Q: The target is a DUF4911 domain-containing protein from Planctomycetota: MEFQTVGQEKDRFYSRLSMIPGIRPMPSVGDWILLQVARPAEVARRVARKFDATIISVPRHVDGAVRVTVRDPKTNERLLRTLREAVA

The starting antibody Fv is: VH: QVQLQQSGGGSVKPGGSLKLSCSASGFSITDYLMSWVRQTPEKRLEWVASMTPQGTTHYPDTVKGRFTISRDTVKNIVYLQMSSLRSEDTAMYYCVRLNWRSSYWGQGTTVTVSS VL: DVLLTQTPLSLPVSLGEQASISCRSSQSLVDKFGNNFFEWYLQKPGQSPKLLIYKISDRASGVPDRFSGSGSGTDFTLKISRVEAEDLGIYYCFQRQYGRATFGGGTKLEIK

Folding the sequences together gives this model.
Amino acid sequence: MEFQTVGQEKDRFYSRLSMIPGIRPMPSVGDWILLQVARPAEVARRVARKFDATIISVPRHVDGAVRVTVRDPKTNERLLRTLREAVA
Amino acid sequence: QVQLQQSGGGSVKPGGSLKLSCSASGFSITDYLMSWVRQTPEKRLEWVASMTPQGTTHYPDTVKGRFTISRDTVKNIVYLQMSSLRSEDTAMYYCVRLNWRSSYWGQGTTVTVSS
Amino acid sequence: DVLLTQTPLSLPVSLGEQASISCRSSQSLVDKFGNNFFEWYLQKPGQSPKLLIYKISDRASGVPDRFSGSGSGTDFTLKISRVEAEDLGIYYCFQRQYGRATFGGGTKLEIK
């Protein structure tokens, strides 16, 4: 298995996020992604219960979105599952 | 060094069948929207199949029921099974990995359907 | 499904001239927050299509700044400020929504 860069993992994570019903990832620079979701405060709370508080936040200046941090592939797989449940 | 290496293709008579293969390296096909796009002799591009990371498939009406996208996630191969082929299916077929800021295209595989 | 109509079908230009290609969609491709998967592709002779512009106006990696994209919900434009010989080929607009996609009919850029 080839070693993945941070940019490659972000592209992979973005691709997986874009296929979750109820989530619309937005282009960004940096090690985070903005996600359009219907209930951002509730989604953030549900996700934060299973992770630390730095994994997800509700940005002050962007309506209808949460900000998620891009981590290692294994953590991102857990995050994908948790997000899918949180927006269901 | 994302690579999509295609194989299969060839000439068949109307009503025939072919199976195209797309071997992916440098990424897992379960992480991306994988698609088949064909280019007709008139140089029109037409999407003909896609598969999501979860395995959900989509087809346009022009090929629905005749074409099937599938995959082998262990070998990291995407397939296009084509049946009941018609002359209008004659095209160069591309395997494509789609994402928000990039797309990767295989080298193309020619399919010719003629009497 | 979404229909994309490109004009013109053929575009002969002189080197150094500006070129402009239009693409119209049968329905809005951009939501109220600006989200979309509208793209431009260039297929040079003998090659596979390559991504040129994504998200209406963002240049793909390695694409020179003489290429610019613009547009709104149903009307989109690709401009080449100064055409070079390496720019010839067929340009396609493209959209996808979830797992379904459509291409425009193509515009062949030819040097006079």

A: All structures and binding effects here are computed predictions, not laboratory measurements.

Q: Numbering sequentially along each chain, the first round is light p.Gly34Asp in CDR-L1. The start has no reliable pose, so the glycine's contacts are unknown. Is this harmful or helpful?

A: Helpful, the prediction says, and it becomes the baseline. The aspartate only grazes target Arg24, though their opposite charges may help settle the loop.

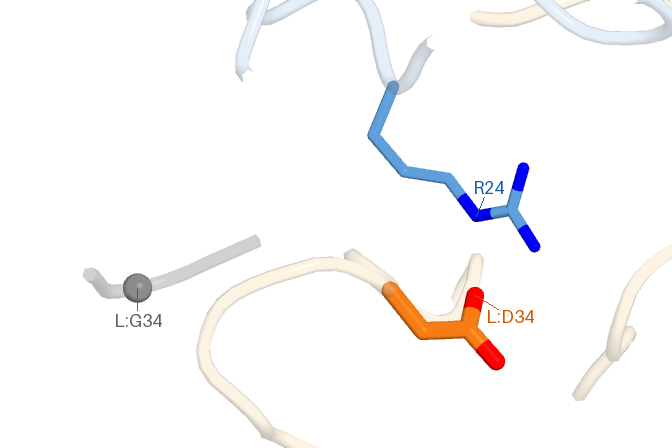
Light p.Gly34Asp near target Arg24, with the old binder overlaid on the new pose (old side chain gray, new orange, target blue). Here and below, any dashes link polar atoms that lie close in one sampled model; the discussion ignores those that don't recur across predictions.

Q: Heavy Asp31 in CDR-H1 packs and forms salt bridges with target Arg12 and Arg16, makes a backbone hydrogen bond to Ser15, and lies near like-charged Glu77. Would you expect p.Asp31Gln to help?

A: No, it should greatly hinder engagement. No credible pose remains, probably because neutral glutamine cannot replace the salt bridges.

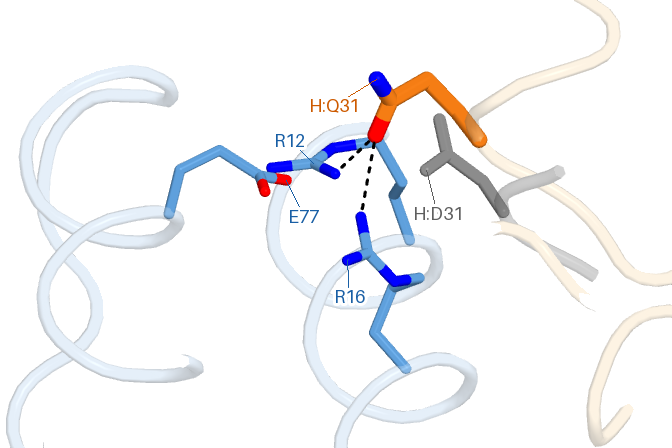
Heavy p.Asp31Gln with target Arg12, Arg16 and Glu77.

Q: Heavy Gln54 in CDR-H2 brushes target Met19, Ile20 and Arg84. Is the binder worse after p.Gln54Asp?

A: No, predicted binding is about the same, and the baseline stays. Aspartate finds no lasting contact, suggesting a peripheral position.

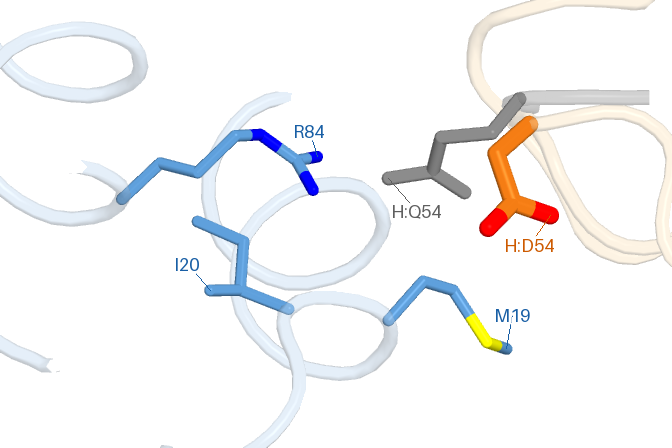
Heavy p.Gln54Asp with target Met19, Ile20 and Arg84.

Q: Heavy Asn99 in CDR-H3 hydrogen-bonds to target Asp11's backbone and rests on Ser15. Would p.Asn99Gln hurt?

A: Yes, it's predicted to hurt badly. The pose becomes uncertain; one extra methylene may push the amide past its partner.

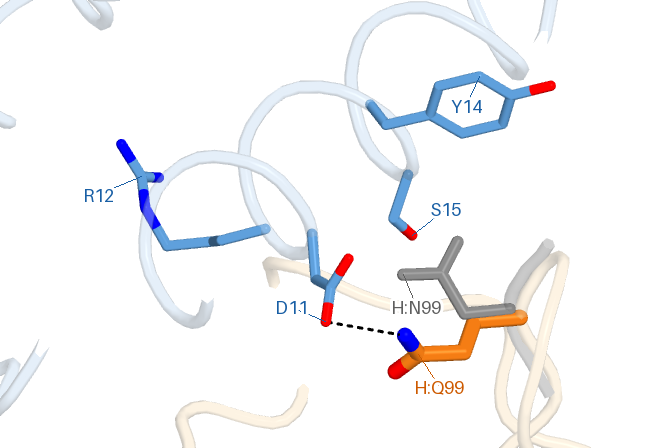
Heavy p.Asn99Gln with target Asp11, Arg12, Tyr14 and Ser15.

Q: Light Asp31 in CDR-L1 has no consistent target contact. Is p.Asp31Ser likely to hurt the interaction?

A: No, it should actually help, and it joins the baseline. Serine makes a backbone hydrogen bond to target Arg24, although heavy Tyr32 stops packing against target Arg12. A smaller, neutral residue may let the loop sit closer.

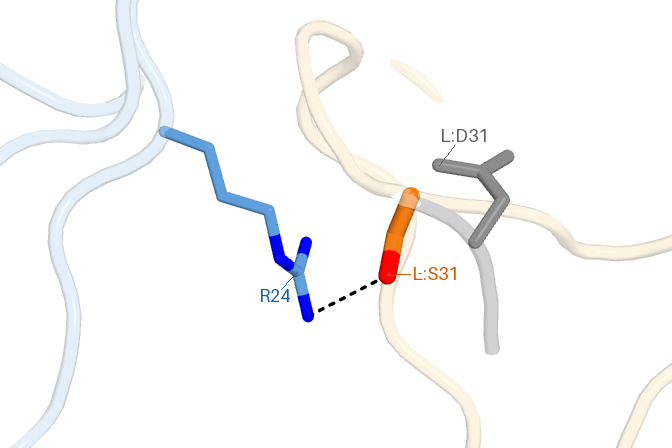
Light p.Asp31Ser with target Arg24.

Q: Light Asp34 still only grazes target Arg24. Is reverting it, p.Asp34Gly, harmful or helpful?

A: Harmful, by prediction, so aspartate stays. Glycine makes a backbone hydrogen bond to target Arg24 and heavy Tyr32 regains target Arg12, but light Phe33 and Asn35 lose their packing with target Gln36 and Ser18, respectively. Glycine may leave the loop too flexible.

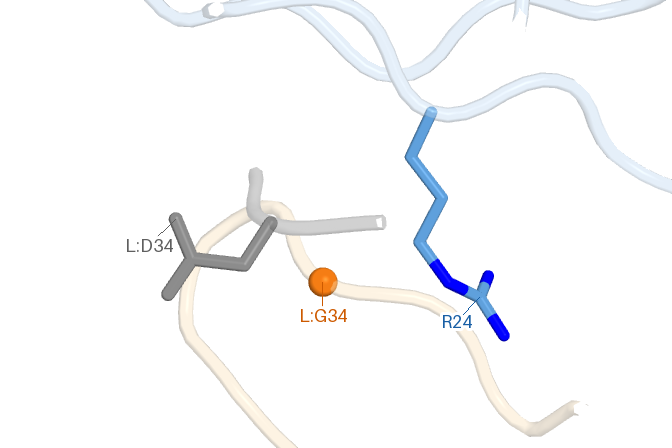
Light p.Asp34Gly with target Arg24.

Q: Heavy Leu33 in CDR-H1 lies against target Met19. Would you expect p.Leu33Thr to help?

A: No, it should hinder engagement severely. No dependable pose emerges, perhaps because shorter, more polar threonine covers the methionine poorly.

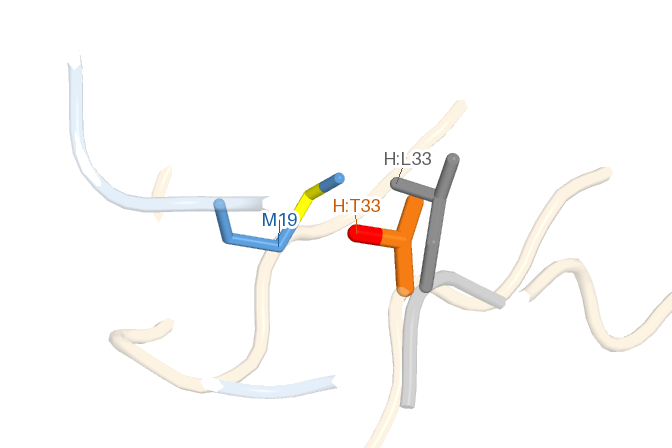
Heavy p.Leu33Thr overlaid on the earlier pose, with target Met19.

Q: Is the binder worse after heavy p.Leu33Gly, at that same contact with target Met19?

A: Yes, it is predicted to bind far worse. There is no convincing pose, plausibly because glycine offers no side chain for hydrophobic packing.

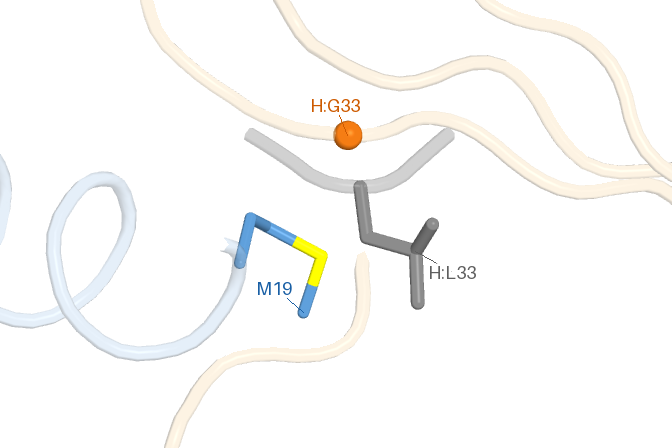
Heavy p.Leu33Gly overlaid on the earlier pose, with target Met19.

Q: Neighboring heavy Tyr32 rests on target Ser15. Would p.Tyr32Gln hurt how the binder sticks?

A: Yes, it's predicted to hurt. Glutamine scarcely reaches that serine. Heavy Asp31 loses its bond to target Ser15, heavy Pro53 leaves target Met19, and heavy Asn99 switches from target Asp11's backbone to its side chain. Heavy Trp100 gains packing with target Ser15, and light Phe33 a backbone bond with target Ile23, but these apparently cannot replace the ring's support.

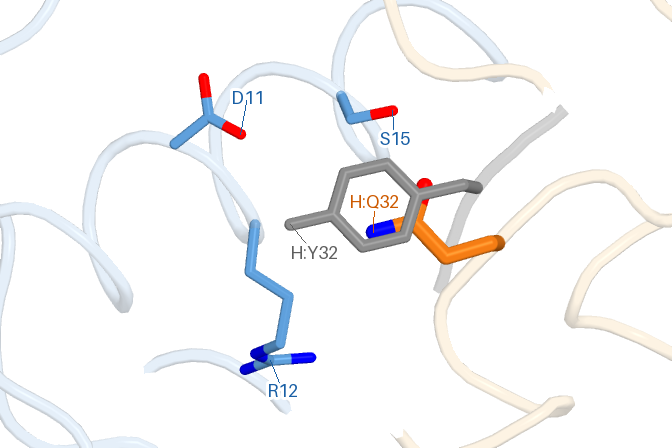
Heavy p.Tyr32Gln with target Asp11, Arg12 and Ser15.

Q: Light Tyr98 in CDR-L3 packs against target Met19 and Pro21 and hydrogen-bonds to that methionine's backbone. Is p.Tyr98Val likely to hurt?

A: Yes, it likely hurts predicted binding. Valine holds no stable contact, presumably for lack of reach, and the pose shifts. Heavy Asp31 gains packing with target Arg16, but light Phe33 leaves target Val37 and Ala38, and light Asn35 loses its bond to target Ser18's backbone.

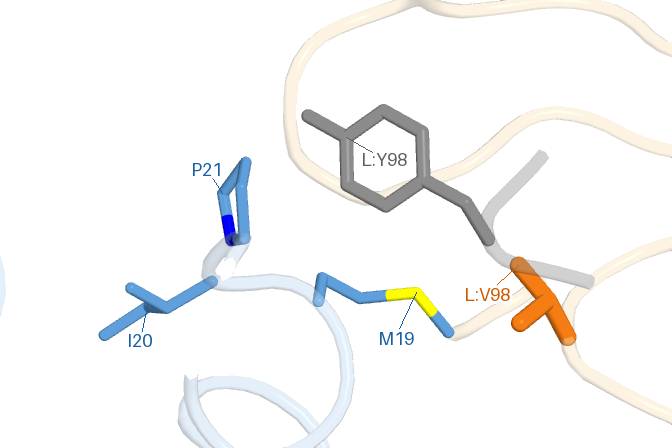
Light p.Tyr98Val with target Met19, Ile20 and Pro21.

Q: Back at heavy Leu33, which leans on target Met19, is p.Leu33Asn harmful or helpful?

A: Very harmful, according to the prediction, with no trustworthy pose. Asparagine is close to leucine in size, so its polarity is the likely problem.

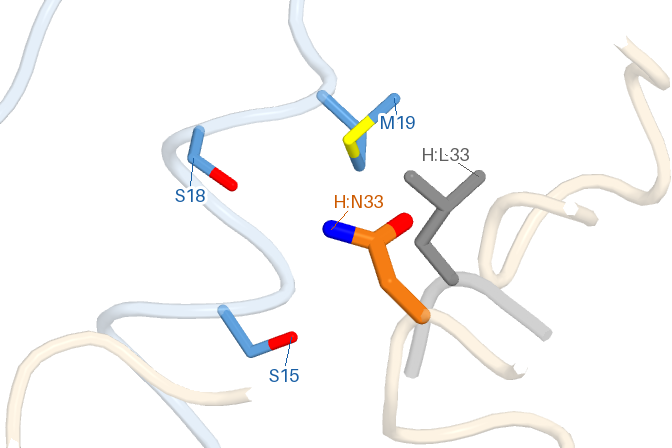
Heavy p.Leu33Asn with target Ser15, Ser18 and Met19.

Q: Would you expect heavy p.Tyr32Asp, replacing the ring against target Ser15, to help?

A: No, it should strongly hinder engagement. No reliable pose survives. Aspartate removes the ring, as glutamine does, and may also repel target Asp11.

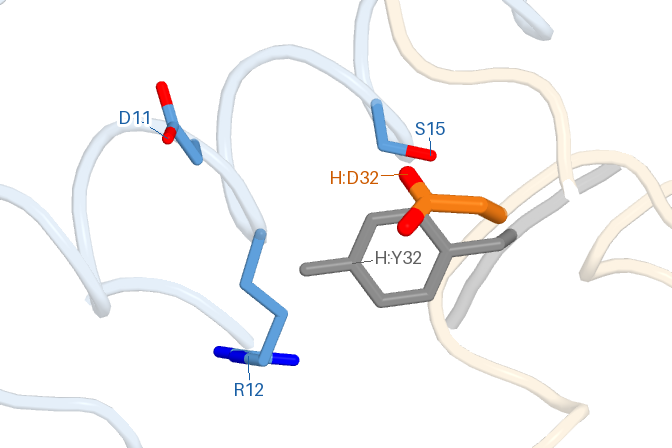
Heavy p.Tyr32Asp overlaid on the earlier pose, with target Asp11, Arg12 and Ser15.

Q: Heavy p.Leu33Val keeps the residue facing target Met19 hydrophobic. Is the binder worse than the baseline?

A: Yes, modelled binding is far worse, and the pose is unresolved. Hydrophobicity alone seems insufficient; leucine's length and shape probably matter too.

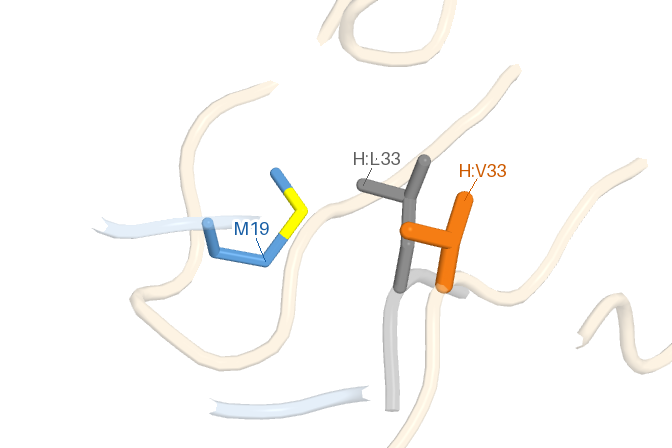
Heavy p.Leu33Val with target Met19.

Q: Would light p.Tyr98His, changing the ring against target Met19 and Pro21, hurt?

A: Yes, it's predicted to hurt greatly, leaving no clear pose. Like valine, histidine probably lacks tyrosine's reach, though the contacts don't explain why it fares worse.

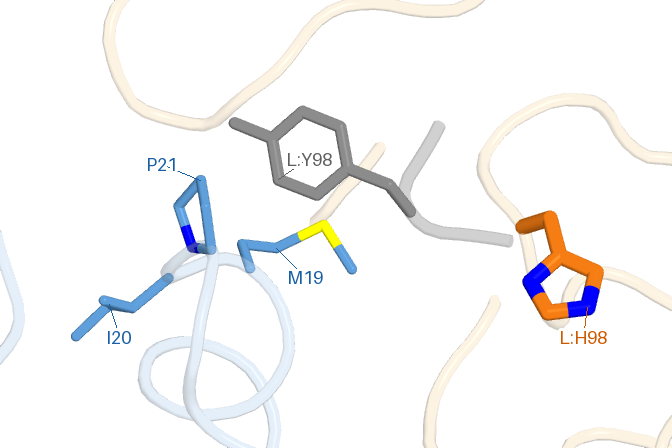
Light p.Tyr98His overlaid on the earlier pose, with target Met19, Ile20 and Pro21.

Q: Light Arg100 in CDR-L3 makes no persistent target contact. Is p.Arg100Tyr likely to hurt the interaction?

A: Yes, it is expected to. Tyrosine makes none either, so the contacts leave this unexplained.

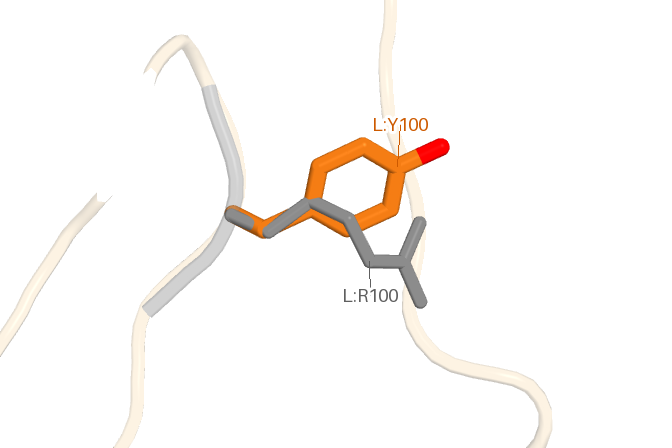
Light p.Arg100Tyr, with no target residue near enough to draw.

Q: Light Arg96 in CDR-L3 just skims target Met19. Is p.Arg96Trp harmful or helpful?

A: Very helpful, the prediction says, and it is kept. Tryptophan has no firm target contact itself, but light Phe33 gains packing with target Gly22. Heavy Tyr32 and Asn99 gain hydrogen bonds to target Asp11, which loses its backbone bond with heavy Asn99, its hydrogen bond with heavy Trp100 and its salt bridge with heavy Arg101. The benefit seems indirect, perhaps through better packing between the binder's loops.

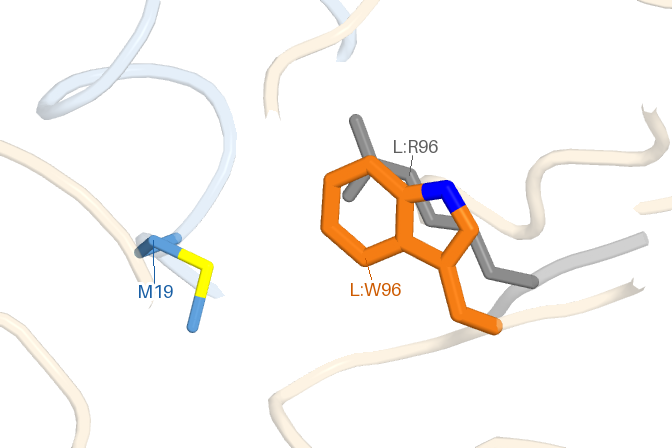
Light p.Arg96Trp with target Met19.

Q: Which design comes out best?

A: The one carrying the light substitutions p.Asp31Ser, p.Gly34Asp and p.Arg96Trp. Its interface is confidently modelled, and it is predicted to bind far better than the start.

Its sequence is: VH: QVQLQQSGGGSVKPGGSLKLSCSASGFSITDYLMSWVRQTPEKRLEWVASMTPQGTTHYPDTVKGRFTISRDTVKNIVYLQMSSLRSEDTAMYYCVRLNWRSSYWGQGTTVTVSS VL: DVLLTQTPLSLPVSLGEQASISCRSSQSLVSKFDNNFFEWYLQKPGQSPKLLIYKISDRASGVPDRFSGSGSGTDFTLKISRVEAEDLGIYYCFQWQYGRATFGGGTKLEIK

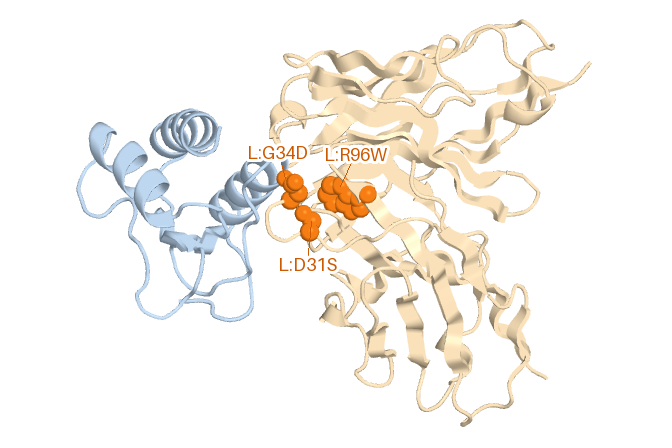
The final complex, with the target pale blue, the binder pale orange and the changed side chains as orange spheres.

Q: What does this target want from a binder?

A: Along the target helix from Asp11 to Met19, the predictions favor an acid at heavy 31 for target Arg12 and Arg16, plus tyrosine at heavy 32 and asparagine at heavy 99 for target Asp11 and Ser15. Around target Met19, they favor leucine at heavy 33 and tyrosine at light 98, which also covers target Pro21. Beside the target's Gly22 to Arg24 loop, they prefer serine at light 31 and aspartate at light 34. Tryptophan at light 96 seems to support the interface indirectly.

Heavy Thr52, Pro53, Arg97 and Trp100 and light Phe33 and Asn35 also carry modelled contacts, though alternatives there are untested.

The predictions disfavor neutralizing heavy Asp31, lengthening heavy Asn99, making heavy Leu33 smaller or polar, shrinking either tyrosine, and swapping light Arg100 for tyrosine. Even a residue with little target contact can matter.